Biochemist: Which surface does this 94-residue minibinder cover on its target, a glutaredoxin domain-containing protein from Hemphillvirus?

The target sequence is: MKIIMYTKDKCPNCERAKFMLNYSPIPVELEIRNIESGKDAEKHENTLKNIIKSNSLPTLMVHNKLGTFEEEGDYYEALIGFDDNLGRLQEVLGL

The starting binder is: PSRRELLRALRGFSRLERAARRARNKRELKRALFEAFGVAMRVDGIPHTPEALRAVADFVDDTVAHMGKAKLRRYVIGMIQRQKRRVRRMIAAL

Here is the predicted structure of the unmutated complex.
């Protein structure tokens, strides 16, 4: 399963989310999009702030055919913030 | 990580999988899960700093709080089995 994760440098909640996703019982392909570092940082920040309209990190994009965000023909729901979405993340992981 | 370290990790995961299958309650499952993260972190070269251990403990507590015993057992066993497959692949690539 692919999950897109928007991050920044020095983000404790991002590290908690990485632990949850990288060590889940099911395989997760975690695509990291850092908004502060890397060659695509400015693009990722623009997408996060202006398209997803999120002010919280981590922000996770999970495939959902009823999701409101579209990228390359795939539909996503945005989970803005880690603590507010623990229950939903567990559900996505089949927990 | 060396071949010896990876083999040690496999033995650790196998012991923890047996413990999870035999666990009588969520406390025993929680302990097995926490220890399984410790083994996985060593495989990935993540230092057991107080900050890292606190992050794992917080995640384990959150997970335990949201699951009943049967679901938690399946989660812990599934996590361990996936890690064992990953470590076997790492050994084969040496």
């Amino acid at each position: 399963m692919k999950i897109i994760m928007y991050t920044k440098d020095k983000c404790p909640n991002c590290e908690r989310a990485k632990f949850m996703l990288n060590y889940s019982p099911i395989p997760v392909e975690l695509e990291i999009r850092n908004i502060e570092s890397g060659k695509d940082a400015e693009k990722h920040e623009n997408t996060l702030k202006n398209i997803i309209k999120s002010n919280s990190l981590p922000t996770l994009m999970v495939h959902n055919k009823l999701g409101t965000f579209e990228e390359e023909g795939d539909y996503y729901e945005a989970l803005i913030g880690f603590d507010d979405n623990l229950g939903r993340l567990q559900e996505v992981l089949g927990l | 990580p060396s071949r010896r370290e990876l083999l040690r990790a496999l033995r650790g995961f196998s012991r923890l999988e047996r413990a999870a299958r035999r666990a009588r309650n969520k406390r025993e499952l929680k302990r097995a899960l926490f220890e399984a993260f410790g083994v996985a972190m060593r495989v990935d070269g993540i230092p057991h700093t107080p900050e890292a251990l606190r992050a794992v403990a917080d995640f384990v507590d959150d997970t335990v709080a949201h699951m009943g015993k049967a679901k938690l057992r399946r989660y812990v066993i599934g996590m361990i089995q996936r890690q064992k497959r990953r470590v076997r692949r790492m050994i084969a690539a040496l």

Structural biologist: It covers a helix bearing Arg16, Phe19 and Met20, the following loop from Tyr23 to Pro27, and Gln90 and Leu95 toward the target's C-terminus. All structures and binding outcomes here are computed, not measured.

Biochemist: How would binding shift if the binder took on Arg82Asn?

Structural biologist: It is predicted to strengthen, making this mutant the running best. In the binder's fourth helix, arginine hydrogen-bonds to the backbone of target Asn22 and Ser24. Asparagine bonds to the backbone of Ser24 and Ile26, still resting against Pro25, Ile26 and Pro27. A short amide may fit this loop more neatly.

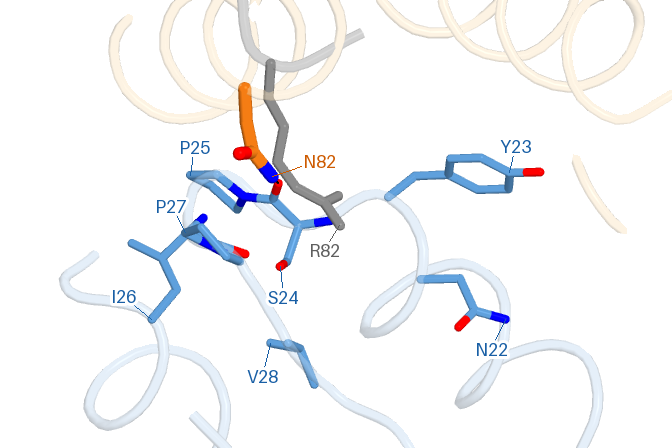
Arg82Asn beside target residues Asn22 to Val28, with the old side chain gray, the new one orange and target residues blue. In every panel, a dashed line is a polar contact in that particular model; the text follows the consensus of the predictions, so the two can differ.

Biochemist: Which direction does affinity move with Lys71Met?

Structural biologist: Downward, in the prediction. Lysine, in the fourth helix, lies against target Leu95, while methionine touches both Leu95 and Gln90. The extra contact doesn't explain the decline; perhaps lysine's charge suits the target's C-terminus.

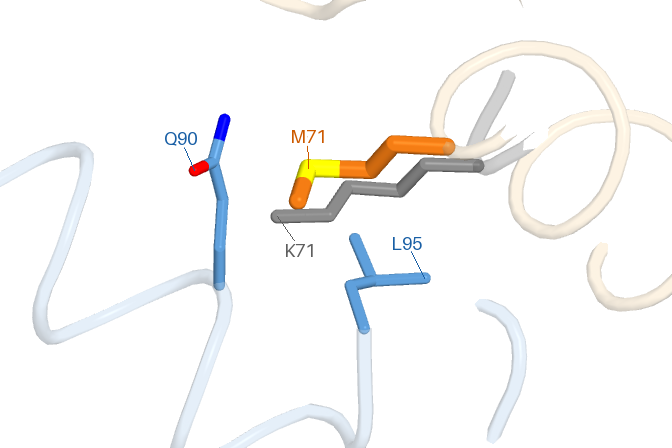
Lys71Met near target Gln90 and Leu95.

Biochemist: Is Ala40Ile + Asp62Arg + Lys71Leu a stronger binder than the running best, or a weaker one?

Structural biologist: A far weaker one by prediction, with no reliable placement on the target. Previously, binder Ala40 touched target Tyr23, Asp62 formed a salt bridge with target Arg16, and Lys71 met target Leu95. Crowding or charge repulsion could contribute, but no single replacement can be blamed.

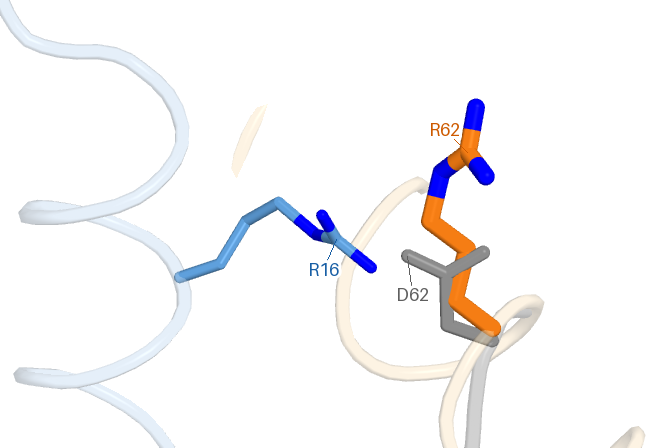
Asp62Arg near target Arg16, overlaid on the earlier design's pose.

Biochemist: Weaker or stronger: the binder with Lys71Gly?

Structural biologist: Weaker, as modelled. Glycine gives up lysine's contact with target Leu95, and elsewhere binder Asn82 loses its bond to target Ile26. Removing the side chain may loosen both the helix and its seating.

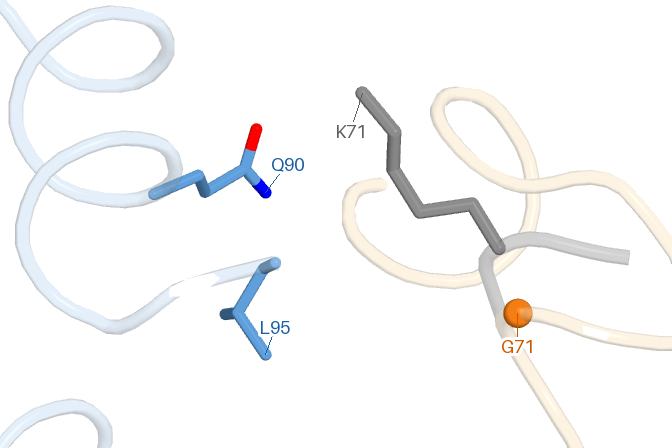
Lys71Gly near target Gln90 and Leu95.

Biochemist: Does Asp62Pro hurt or help binding?

Structural biologist: Neither, by prediction, so aspartate stays. Proline in the third helix only grazes target Arg16, giving up the salt bridge, while binder Lys71 gains a hydrogen bond to target Gln90. The bridge seems dispensable, or its loss is offset.

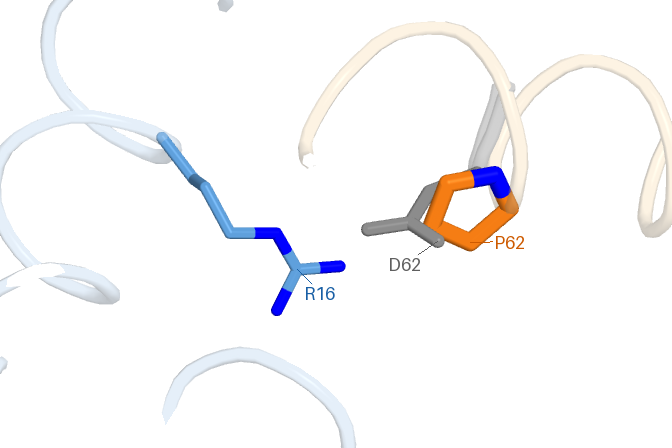
Asp62Pro beside target Arg16.

Biochemist: How would binding shift with Phe59Glu?

Structural biologist: It is expected to stay about level, and phenylalanine is retained. Its ring, on the third helix, lies against target Arg16, Phe19 and Met20. Glutamate keeps the Phe19 contact and forms a salt bridge with Arg16, which may repay the lost packing.

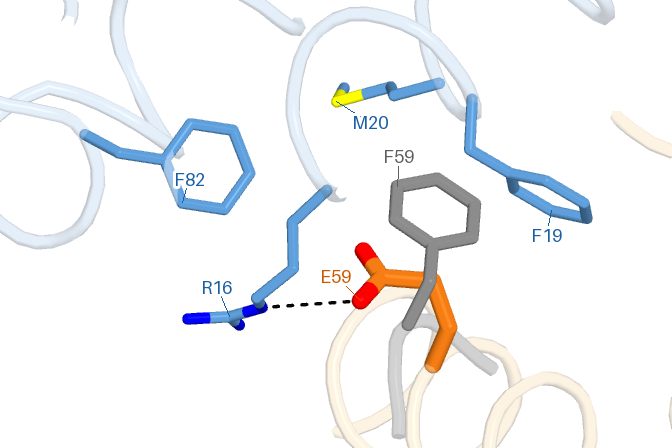
Phe59Glu among target Arg16, Phe19, Met20 and Phe82.

Biochemist: Which way does affinity go with Asp44Ala + Ala52Leu + Phe59Tyr?

Structural biologist: Steeply downward in the prediction, which finds no trustworthy bound arrangement. Alanine cannot make binder Asp44's hydrogen bond to target Tyr23, Ala52 had no stable contact, and tyrosine adds a hydroxyl where Phe59 met target Arg16, Phe19 and Met20. This mutant cannot separate those effects.

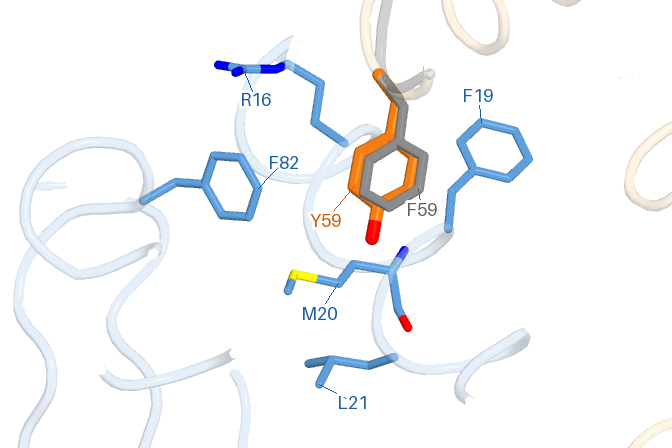
Phe59Tyr near target Arg16, Phe19 and Met20, overlaid on the earlier design's pose.

Biochemist: Which describes Met79Val better, stronger than the running best or weaker?

Structural biologist: Neither; predicted binding is equivalent, and methionine stays. From the fourth helix, methionine touches target Tyr23, and valine adds Ser24 and Pro25. Binder Phe37 meanwhile loses target Phe19, possibly cancelling the gain.

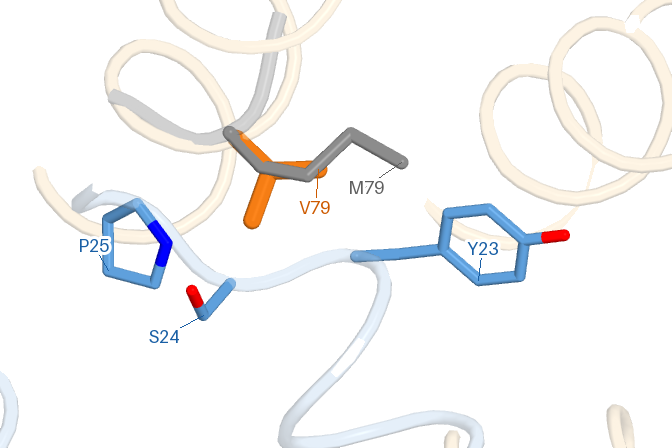
Met79Val beside target Tyr23, Ser24 and Pro25.

Biochemist: Weaker or stronger with Tyr75Glu?

Structural biologist: Much weaker, as computed, and the binder cannot be placed with confidence. This fourth-helix tyrosine rests on target Pro25 and Leu95. Both are nonpolar, so they probably offer a charged glutamate little in return for shedding its water.

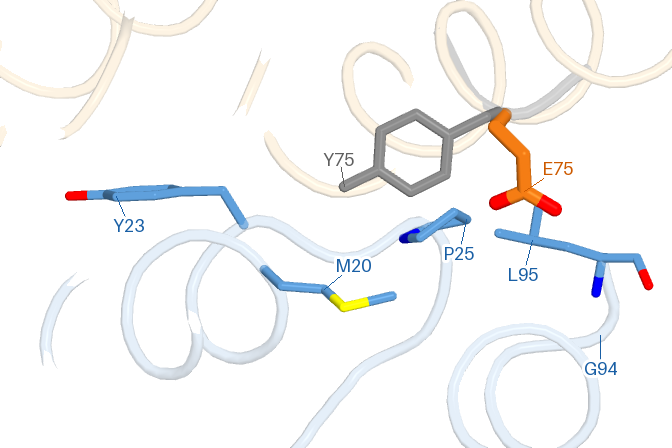
Tyr75Glu near target Pro25 and Leu95, overlaid on the earlier design's pose.

Biochemist: Say whether Met79Leu hurts or helps.

Structural biologist: It hurts predicted binding. Both side chains touch target Tyr23, so the contacts don't explain it. Since valine is tolerated, the cause may be leucine's particular shape rather than branching in general.

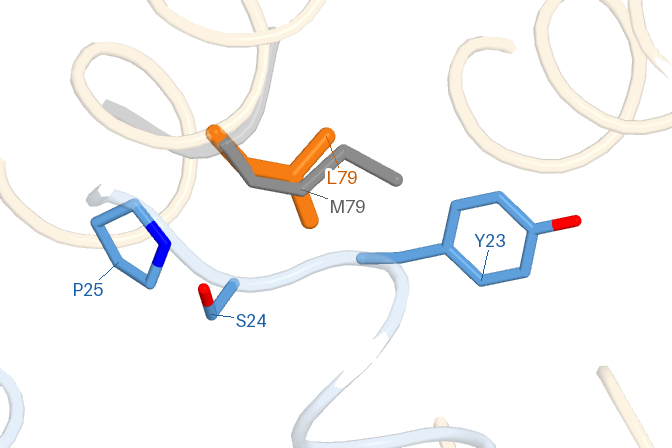
Met79Leu beside target Tyr23, Ser24 and Pro25.

Biochemist: How would binding respond to Gly78Tyr?

Structural biologist: It is predicted to hold steady, so glycine remains. Glycine, in the fourth helix, hardly reaches target Pro25, whereas tyrosine settles against it. An added contact need not bring a benefit.

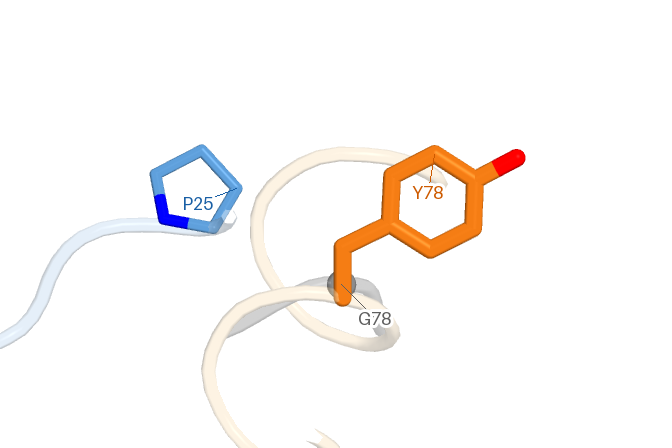
Gly78Tyr beside target Pro25.

Biochemist: Where does affinity move with Ala55Tyr?

Structural biologist: Sharply upward in the prediction, and Tyr55 joins Asn82 in the running best. Alanine, on the third helix, only brushes target Phe19. Tyrosine packs against that ring and hydrogen-bonds to the backbone of target Glu15 and Arg16, while binder Met41 regains Phe19. A large ring with a polar tip plausibly fills underused space.

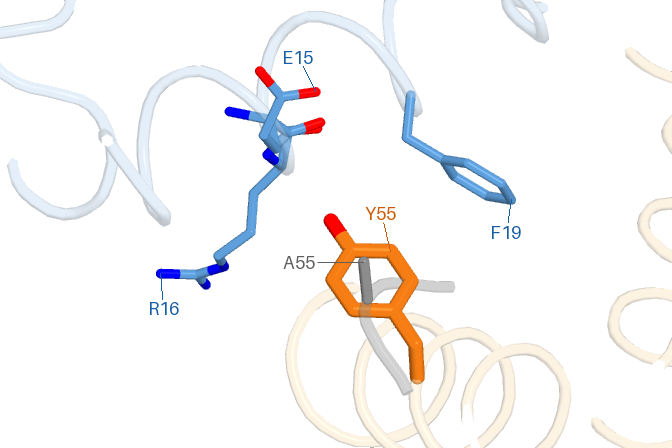
Ala55Tyr beside target Glu15, Arg16 and Phe19.

Biochemist: Is the Phe59Leu mutant stronger or weaker than that running best?

Structural biologist: Far weaker, as modelled. Of phenylalanine's target partners, Arg16, Phe19 and Met20, leucine keeps only Phe19. Binder Tyr55 also loses its Phe19 contact, suggesting that these neighbouring binder positions pack as a unit.

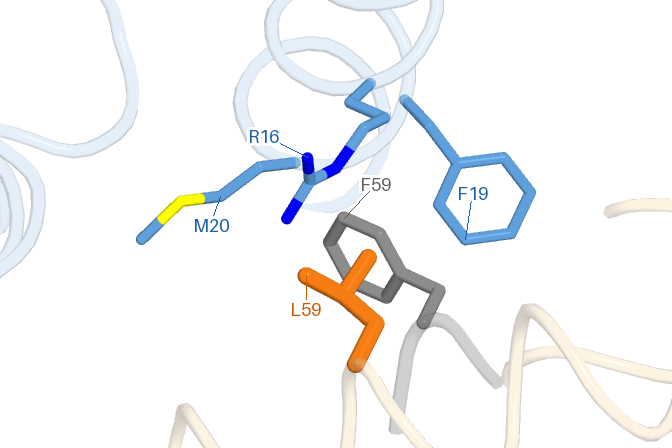
Phe59Leu beside target Arg16, Phe19 and Met20.

Biochemist: Weaker or stronger: the binder with His66Ser?

Structural biologist: Weaker, by prediction. Histidine, at the end of the third helix, has no lasting target contact in the running best. Serine touches target Leu86 and hydrogen-bonds to Gln90, so the contacts leave the decline unexplained.

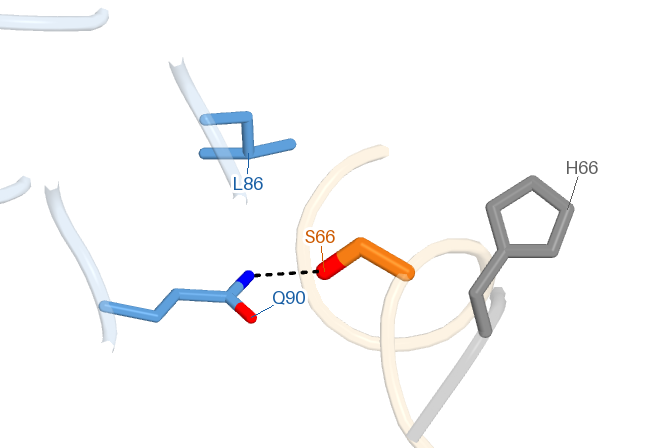
His66Ser near target Leu86 and Gln90.

Biochemist: Does Ala52Asn help or hurt?

Structural biologist: It is predicted to hurt. Neither residue at this third-helix position steadily touches the target, but binder Met41 loses target Phe19, so the effect may be indirect.

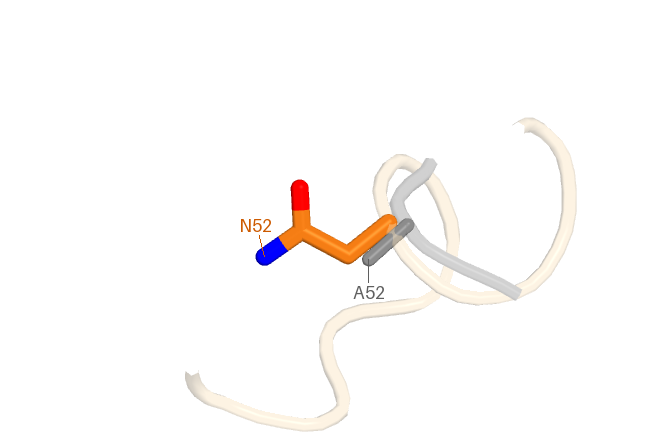
Ala52Asn, with no target residue close enough to draw.

Biochemist: How would binding shift with Ala40Phe + Met79Tyr + Asn82Val?

Structural biologist: It is expected to weaken greatly, with no dependable model of the complex. Binder Ala40 and Met79 both touched target Tyr23, which two new rings might crowd. Valine also lacks the amide that bonded to the backbone of target Ser24 and Ile26. Each replacement's share is unknown.

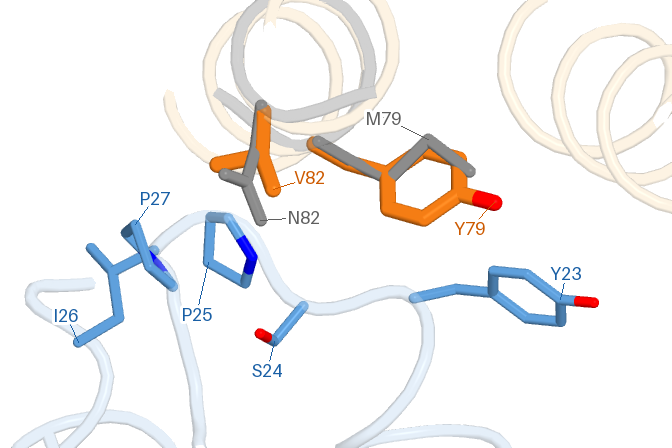
Asn82Val and Met79Tyr near target Tyr23 to Pro27, overlaid on the earlier design's pose.

Biochemist: Which direction does affinity take with Met41Trp + Tyr75Phe + Asn82Ile?

Structural biologist: Far downward, as computed, and the binder's placement becomes uncertain. Tryptophan adds bulk where Met41 met target Phe19 and Tyr23, phenylalanine drops the hydroxyl from the ring on target Pro25 and Leu95, and isoleucine cannot reproduce asparagine's side-chain hydrogen bonds. Any of these could matter.

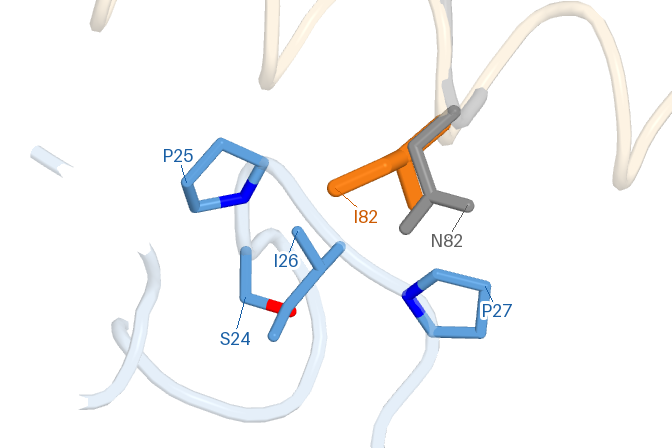
Asn82Ile near target Ser24 to Pro27, overlaid on the earlier design's pose.

Biochemist: Does Asp44Asn make a stronger binder than the running best, or a weaker one?

Structural biologist: A much weaker one by prediction, without a convincing bound position. Aspartate, in the second helix, hydrogen-bonds to target Tyr23. Asparagine is nearly the same size but neutral, which suggests that the carboxylate, a stronger hydrogen-bond acceptor, is what counts.

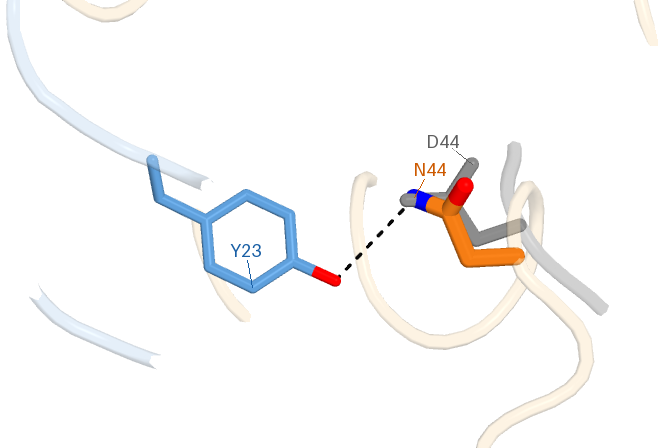
Asp44Asn beside target Tyr23.

Biochemist: Weaker or stronger with Phe59Leu + Thr63Leu + His66Ser?

Structural biologist: Stronger in the prediction, so all three are carried forward. Leu59 keeps phenylalanine's contacts with target Arg16, Phe19 and Met20 and adds Phe82. Thr63 had a backbone hydrogen bond to target Gln90, whereas Leu63 only skims Met20, Leu86 and Gln90. Ser66 bonds to Gln90 where histidine had no steady partner, and binder Tyr55 gains packing against target Pro12 and Glu15.

Phe59Leu and His66Ser each lower predicted binding alone, so Leu63 may reseat the third helix in a way that suits them. Its effect by itself is unknown.

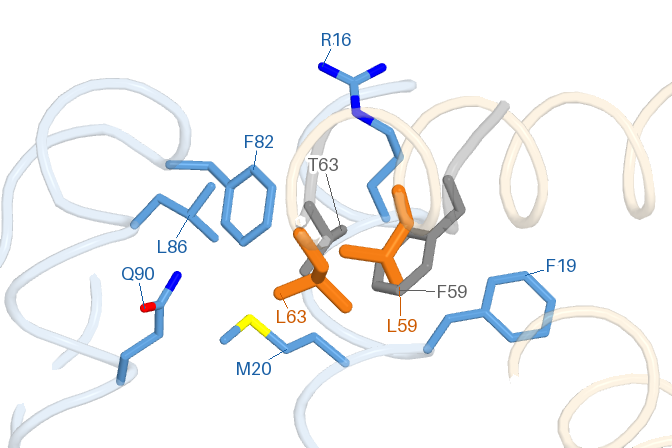
Phe59Leu and Thr63Leu among target Arg16, Phe19, Met20, Phe82, Leu86 and Gln90.

Biochemist: Which design comes out best overall?

Structural biologist: The one carrying Ala55Tyr + Phe59Leu + Thr63Leu + His66Ser + Arg82Asn. Its predicted binding is far better than the starting binder's, and its interface is modelled with confidence.

Its sequence is: PSRRELLRALRGFSRLERAARRARNKRELKRALFEAFGVAMRVDGIPHTPEALRYVADLVDDLVASMGKAKLRRYVIGMIQNQKRRVRRMIAAL

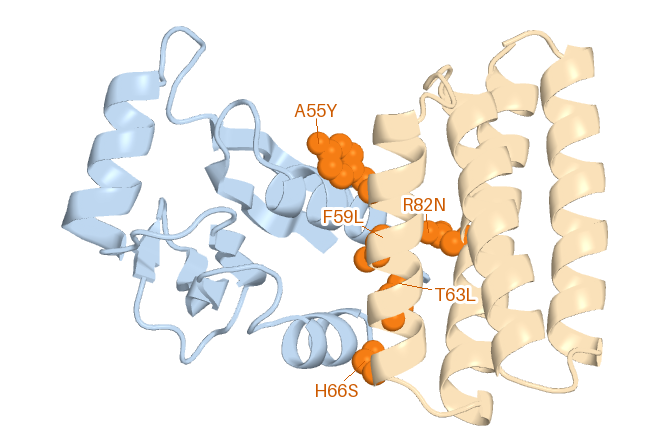
The whole final complex, with the target pale blue, the binder pale orange and side chains that differ from the start as orange spheres.

Biochemist: So what does this target want from a binder?

Structural biologist: The predictions favor a largely hydrophobic cradle for target Phe19 and Tyr23, built from binder Phe37, Ala40, Met41, Tyr55, Val56, Leu59 and Met79. Tyrosine at 55 brings the largest gain from a single replacement. They also favor aspartate at 44 to hydrogen-bond with target Tyr23, a short amide at 82 for the target loop's backbone, tyrosine at 75 over target Pro25 and Leu95, and lysine at 71 near target Gln90 and Leu95. Binder Leu59 and Ser66 are favored only in the combination with Leu63.

There is some latitude in the binder, since proline at 62, tyrosine at 78, valine at 79 and glutamate at 59 are each tolerated, at least before Tyr55 arrives. The predictions argue against asparagine at 44 or 52, glutamate at 75, leucine at 79, methionine or glycine at 71, and combinations that add bulk around target Tyr23 while removing the binder's amide at 82.